The starting design is an 85-residue minibinder against Immunity protein 22 from Clostridiaceae, possibly just one domain of that protein.

Target sequence: MEKTTVIEYLKSNDFEDVEEIKYKDESLIVRFYYDFDDSEIEAASAYANDECEEESEGEIWYNKFFIPYLNDIVVDNVGEIIENCSEEFDLEAQFITYDIDEEQIEYAEIIAEFANRGQEIDVEKAVDDLKI

Starting design: QEVEVVVSDEGSAYIFARRVETKEGRKGKVYPAPGPDGRFLYRLFRFVRRLYRQSRDPEEREELRRALRIIVELILERAERRRRQ

This is the structural model for those sequences.
Amino acid sequence: MEKTTVIEYLKSNDFEDVEEIKYKDESLIVRFYYDFDDSEIEAASAYANDECEEESEGEIWYNKFFIPYLNDIVVDNVGEIIENCSEEFDLEAQFITYDIDEEQIEYAEIIAEFANRGQEIDVEKAVDDLKI
Amino acid sequence: QEVEVVVSDEGSAYIFARRVETKEGRKGKVYPAPGPDGRFLYRLFRFVRRLYRQSRDPEEREELRRALRIIVELILERAERRRRQ
Repeated sequence: MEKTTVIEYLKSNDFEDVEEIKYKDESLIVRFYYDFDDSEIEAASAYANDECEEESEGEIWYNKFFIPYLNDIVVDNVGEIIENCSEEFDLEAQFITYDIDEEQIEYAEIIAEFANRGQEIDVEKAVDDLKI
Repeated sequence: QEVEVVVSDEGSAYIFARRVETKEGRKGKVYPAPGPDGRFLYRLFRFVRRLYRQSRDPEEREELRRALRIIVELILERAERRRRQ
């Protein structure tokens, strides 16, 4: 696996801030962020307003509707790019999305692990080992 | 491998993830990379979910929600077969 090629692929797909976190020679660990634009935030708010029967911008509104909608956007977009990268370079891949904090909804943090096809990866173990 | 399937009463999307809490106390979700034979169903799921989010027609949204349930069931069935083999 050419780590530089994978990193450039991610940068060319809107993740200019991608950074490698050194772990093992056979494993590429990257951290990057999905930044929500105003239209995505507005869509999540509109969805939550339409679906939530409880108080607008209350705990249920955020935790059951607004934040899950934002998570869905992240998973759809990031997941597609990681799957395309994995297919292009014949890699194993896993990623973590950390929970979005209702006090800071502007972005989601992602950790991804790539390795050559056939290698076992465990991104949860990797983040624990790296204390990140 | 445990896959979390979330079906919201309010029509939220399905999520294929395993919840994790790291040793540092950070909470999140792990998304496994599907194998070559599983990629189609995951891509189909994401495509239909995108259609669901874009639709404003209640009848279309209900049909798309039903389609999402079927795709999820297929994904879970394939995961169960692999585990038994």

The binder's second strand pairs with the target through backbone hydrogen bonds, K29 to target T97 and Y31 to target F95. Arginines along the binder's first helix face a helical surface bearing target D72, D76, E80, E83 and E87. Binder R18, V20 and K23 reach another patch, around target E124 and D128. All structures and outcomes here are computed, and none has been tested by experiment.

Each mutant is made from the best design so far, the incumbent, and compared with it. Mutations always refer to the binder.

## G11A and R46K

Loop residue G11 only grazes target Y47, while R46, in the first helix, lies against target G79 and forms a salt bridge with E83. Predicted binding is essentially unchanged, and the starting design stays. A11 makes no lasting contact, K46 pairs with target E80 instead, and binder Y14 settles against target V75 and G79. These shifts may balance out.

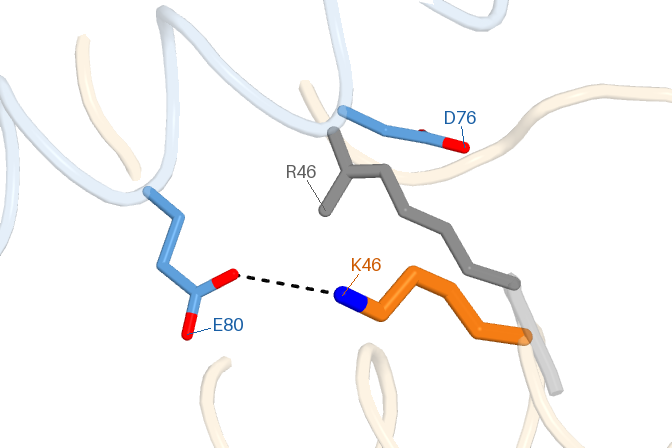
R46K near target D76 and E80, with the old binder laid onto the new pose; in close-ups the old side chain is gray, the new one orange and the target's residues blue. In every panel, a dashed line is a polar contact in that particular model; the text goes by what most predictions agree on, which may be fewer bonds.

## R18M

R18, in the first strand, forms a salt bridge with target E124. The mutant is a predicted loss and is dropped. It cannot be placed reliably on the target. Methionine is long but uncharged, so the missing charge pair is a likely cause.

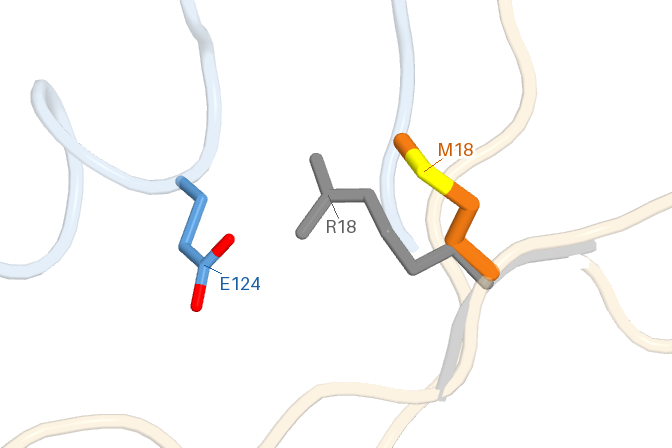
R18M beside target E124.

## A33I

A33, just past the second strand, touches target A93 and shares a backbone hydrogen bond with it. The modelled interaction gets much stronger, and this mutant becomes the incumbent. I33 keeps those contacts and also reaches target I82, E83 and F95, although binder R19 loses its salt bridge to target D99. The larger hydrophobic side chain probably fills space between the target's helix and strand that alanine leaves empty.

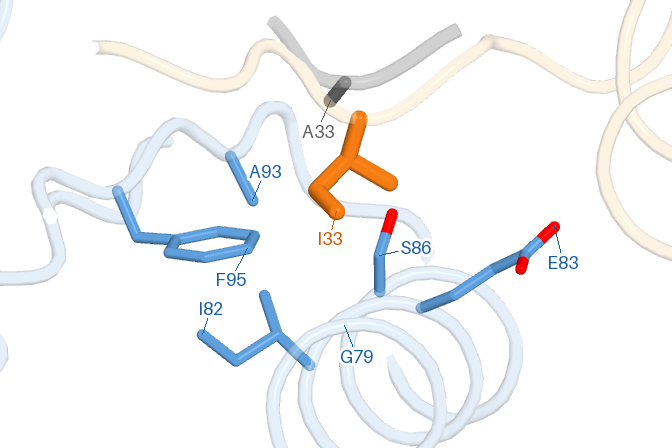
A33I among target G79, I82, E83, S86, A93 and F95.

## R26V

From the second strand, R26 rests against target Y98, pairs with E109 and hydrogen-bonds to the backbone of I132. Predicted binding is sharply reduced, so R26 stays. No dependable pose emerges, plausibly because valine has neither the reach nor the polar tip for these interactions.

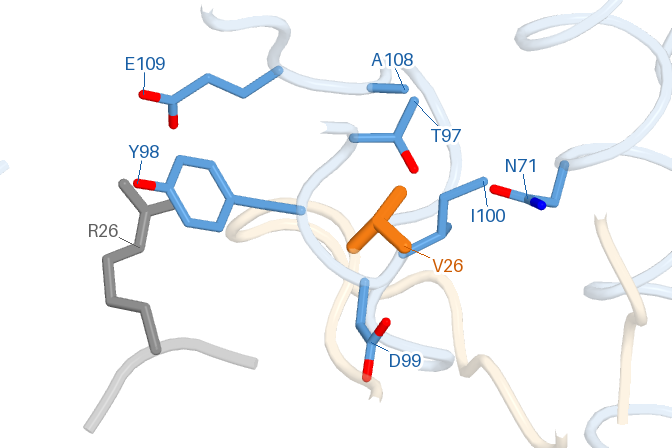
R26V laid onto the earlier pose, with target residues including Y98, D99 and E109.

## E2R and K27R

E2, near the N-terminus, has no stable target contact, and K27 in the second strand shares a backbone hydrogen bond with target D99. The pair gives a predicted gain and is carried forward. R2 stays clear of the target and R27 keeps the same bond, so contacts do not explain the result. Extra positive charge may suit this acidic target.

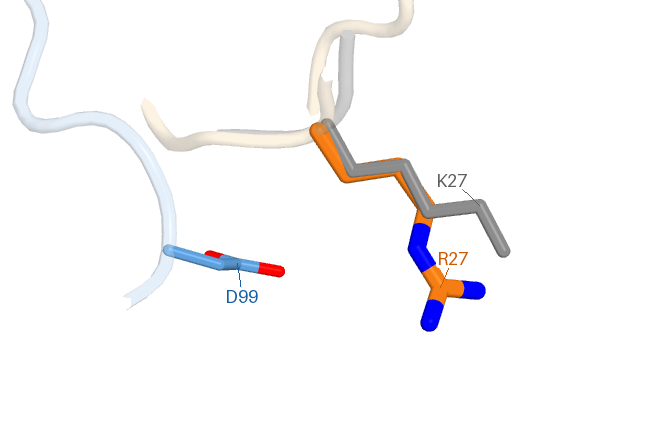
K27R beside target D99.

## R46Q

In the incumbent, R46 lies along target D76 and E80 and forms a salt bridge with E83. This mutant is expected to be a much weaker binder and is set aside. Q46 merely brushes the helix, and binder R39 pairs with target E83 instead. Binder R50 and Y52 also lose their hydrogen bonds to target N77 and Y47. A neutral side chain seems a poor match for this acidic spot.

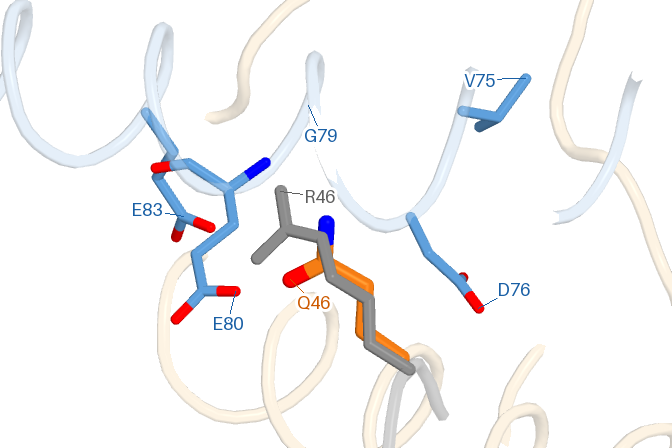
R46Q facing target V75, D76, G79, E80 and E83.

## R18K and R39E

R18 pairs with target D122 and E124. R39, in the first helix, touches target E83 and E87 but also sits near the positive R117. The modelled interaction gets weaker, and neither mutation is kept. K18 holds only E124, while E39 puts negative charge beside E83 and E87. Either the lost bridge or the new repulsion could be responsible.

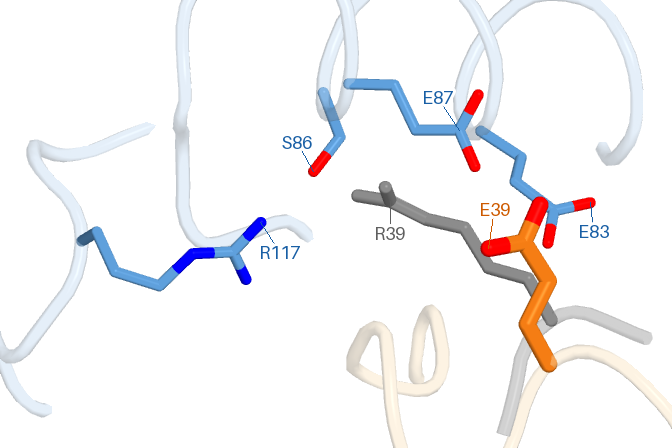
R39E near target E83, S86, E87 and R117.

## R43P and R49F

Both arginines belong to the first helix: R43 pairs with target E83 and E87, and R49 with target D72 and D76. The result is a large predicted loss, leaving the incumbent in place. The model finds no convincing arrangement for the complex. Both positive charges are gone and proline may also distort the helix, but these effects cannot be separated.

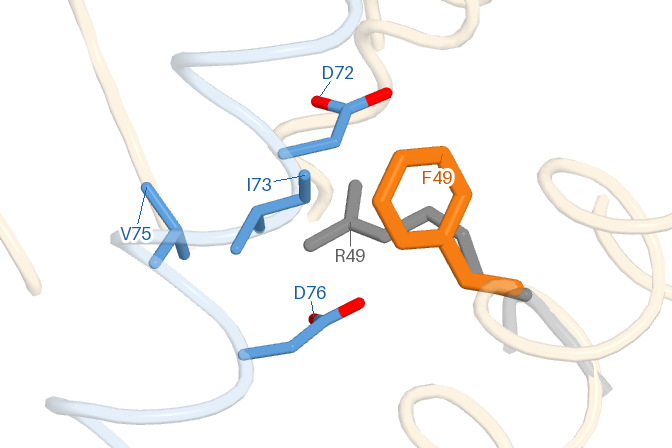
R49F laid onto the earlier pose, with target D72, I73, V75 and D76.

## P32S, R43D and Y52I

P32, in the second strand, skims target A93 and Q94. In the first helix, R43 pairs with target E83 and E87, and Y52 leans on and hydrogen-bonds to target Y47. Predicted binding is greatly reduced, and all three mutations are discarded. The pose is too uncertain to read contacts from. Aspartate facing glutamates is a plausible culprit, though the other changes may contribute.

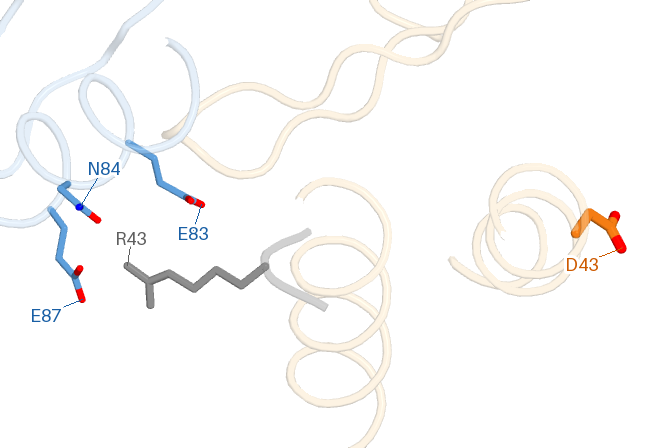
R43D laid onto the earlier pose, with target E83, N84 and E87.

## V20L, I33V and R43W

V20, in the first strand, touches target E124, I33 nestles among target I82, E83, A93 and F95, and R43 pairs with target E83 and E87. A far weaker binder is expected, so the incumbent holds. L20 adds contact with target I96, while binder V30 loses target I96 and V123. V33 keeps its neighbours but not the backbone bond to A93, and W43 has no persistent partner. The lost salt bridges may matter, but no mutation is isolated.

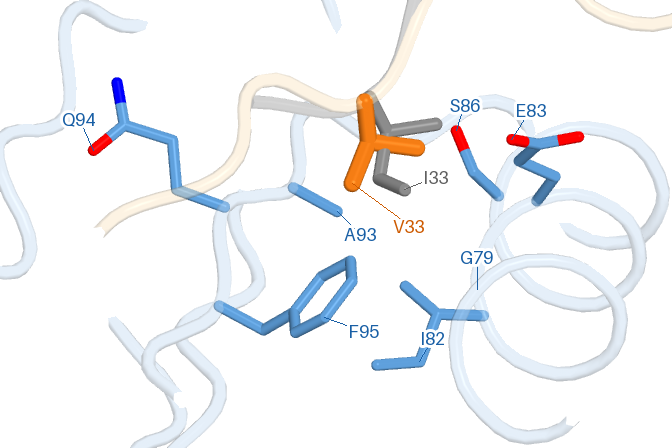
I33V among target residues including I82, E83, A93 and F95.

## Q1G, D9A and I15P

These three loop residues have no consistent contact with the target. Predicted binding is improved, making this the new incumbent. G1 and P15 remain out of contact, and A9 lightly touches target Y47, P68 and D72. Binder S8 gains a hydrogen bond to target D72, and binder Y14 meets target V75. Removing an aspartate near D72 may let the loop approach, though the credit belongs to the set.

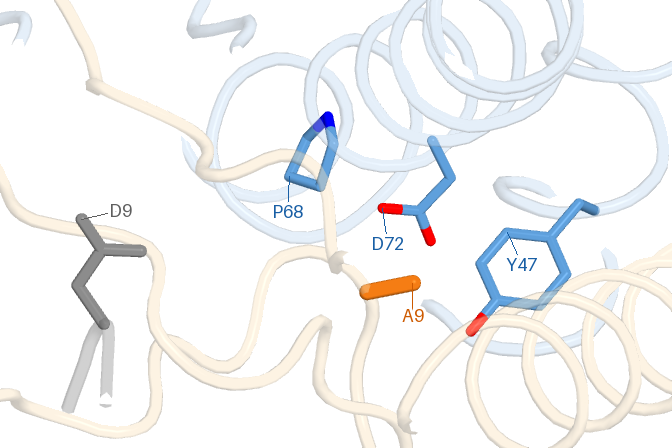
D9A near target Y47, P68 and D72, with the old binder laid onto the new pose.

## K23E and R46K

Loop residue K23 rests on target D128 and hydrogen-bonds to it through the backbone. R46 lies along target D76 and E80 and pairs with E83. The modelled interaction gets much weaker, and the mutant is dropped. E23 keeps its contacts and gains a salt bridge to target K131, but brings like charge next to D128. K46 retains only the E83 bridge. Since R46K appeared earlier with no net effect, repulsion at position 23 is a suspect, although the background differs.

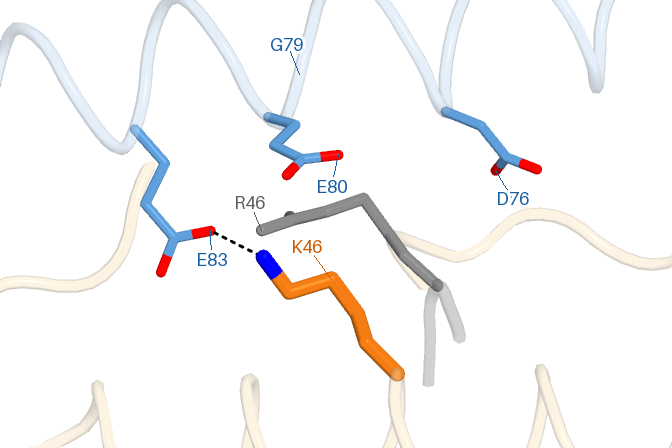
R46K facing target D76, G79, E80 and E83.

## R53L

R53, in the first helix, spreads across target Y69, D72 and I73, makes a backbone hydrogen bond to Y69 and pairs with D76. Leucine brings a predicted loss and is not kept. It preserves the Y69 and D72 contacts but gives up I73 and the salt bridge, so it appears to replace only part of arginine's role.

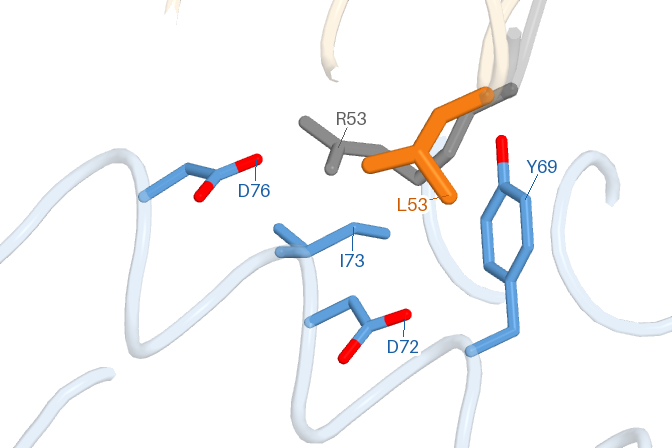
R53L against target Y69, D72, I73 and D76.

## K29T

K29, in the second strand, shares a backbone hydrogen bond with target T97. The mutant is expected to be a stronger binder and takes over as incumbent. T29 keeps that bond, and new contacts appear elsewhere: binder A9 with target P68, binder T22 with target Y98 and binder R49 with target D76. Threonine favors strand conformations and may steady the pairing, though its own contacts offer no explanation.

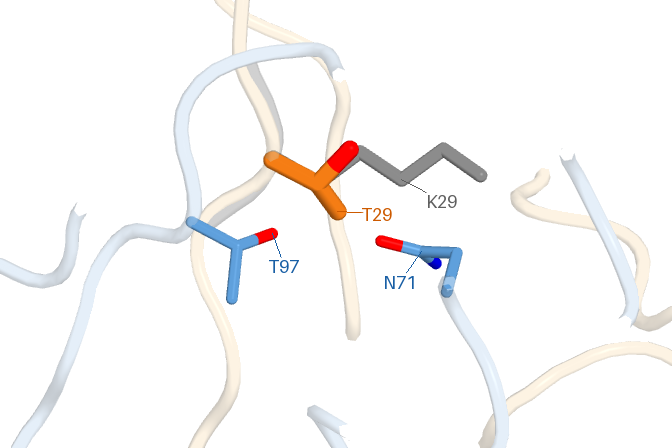
K29T beside target N71 and T97.

## R53E

R53 now covers target Y69, D72, I73 and D76, still with its salt bridge to D76. Predicted binding is reduced by a wide margin, so R53 stays. E53 loses hold of the target, and binder A9 leaves target Y47 and P68. Repulsion from the aspartates would explain why the loss exceeds that with neutral leucine.

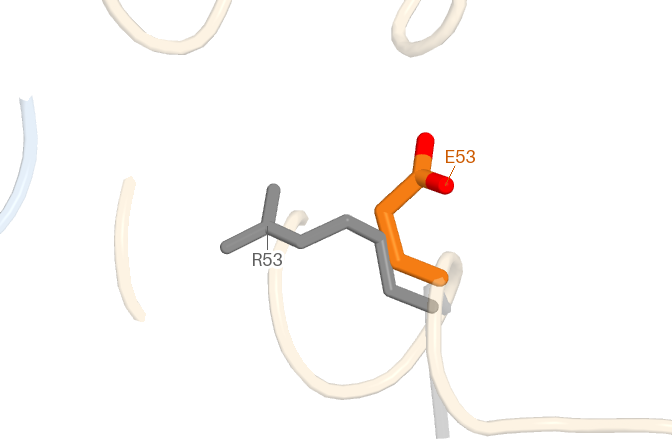
R53E, with the old binder laid onto the new pose and no target residue near enough to draw.

## Y52H

Y52 sits against target Y47 and hydrogen-bonds to it. The modelled interaction is about as strong as before, and the incumbent is retained. H52 makes no sustained contact, which suggests that the tyrosine pairing contributes little.

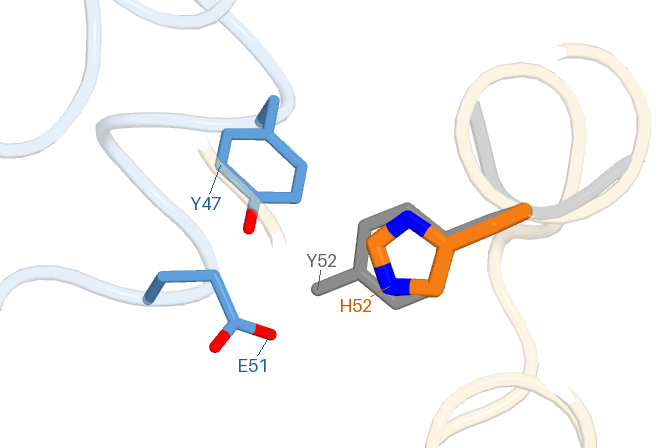
Y52H near target Y47 and E51.

## R26K, Y31K and R50G

R26 engages target Y98, E109 and I132. Y31 lies over target V75, F95 and T97 and hydrogen-bonds to N71. R50, in the first helix, bonds with target D76, N77 and E80. Together the mutations give a large predicted loss, and none is kept. K26 lacks the E109 bridge, K31 holds only F95, and G50 has no stable contact. Any of these could matter, and glycine may also loosen the helix.

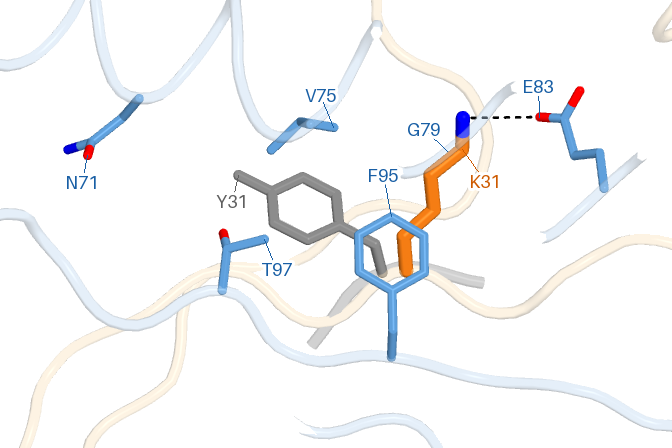
Y31K among target N71, V75, G79, E83, F95 and T97.

## K23E and T29K

K23 rests on target D128, and T29 pairs through its backbone with target T97. Predicted binding is reduced, and the incumbent stands. Both positions keep their backbone bonds, but E23 again sets negative charge beside D128. Undoing the favorable K29T could account for the loss by itself, so the cost of K23E remains uncertain.

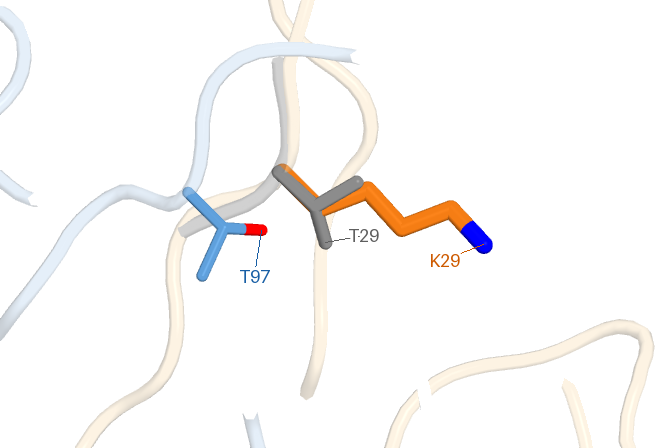
T29K beside target T97.

## The final design

The best design overall is the K29T mutant, carrying Q1G, E2R, D9A, I15P, K27R, K29T and A33I. It is expected to be a much stronger binder than the starting design, and its interface is modelled with confidence.

Final design: GRVEVVVSAEGSAYPFARRVETKEGRRGTVYPIPGPDGRFLYRLFRFVRRLYRQSRDPEEREELRRALRIIVELILERAERRRRQ

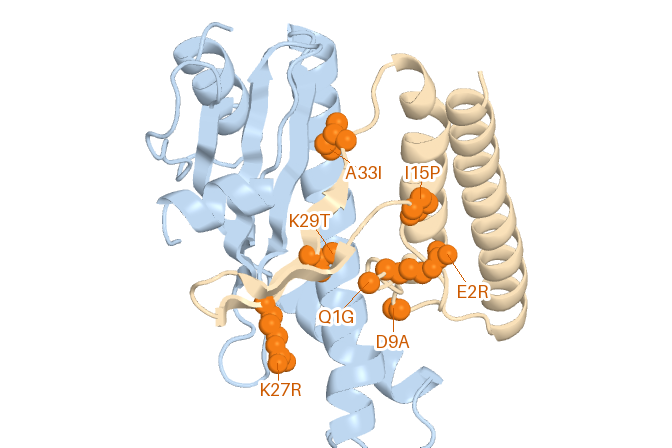
The final complex, with the target pale blue, the binder pale orange and the side chains that differ from the start as orange spheres.

## What the target wants

The predictions favor a binder strand paired with target F95, T97 and D99, with threonine preferred over lysine at binder position 29. Isoleucine at position 33, beside target I82, A93 and F95, gives the largest predicted gain. Y31 covers the neighbouring surface, though it is never changed alone.

Around this core, the predictions favor long, positive side chains. Single mutations support binder R18 at target D122 and E124, R26 at target Y98 and E109, R46 at target E83, and R53 at target D76. Binder R39, R43, R49 and R50 also face acidic residues, but the evidence for them comes only from combined mutations, as does that for a small, uncharged residue at position 9. Binder Y52 appears more open to change.

The changes to avoid, on these predictions, are replacing the interface arginines with neutral residues, placing acidic side chains opposite the target's aspartates and glutamates, and probably putting proline or glycine in the binder's first helix.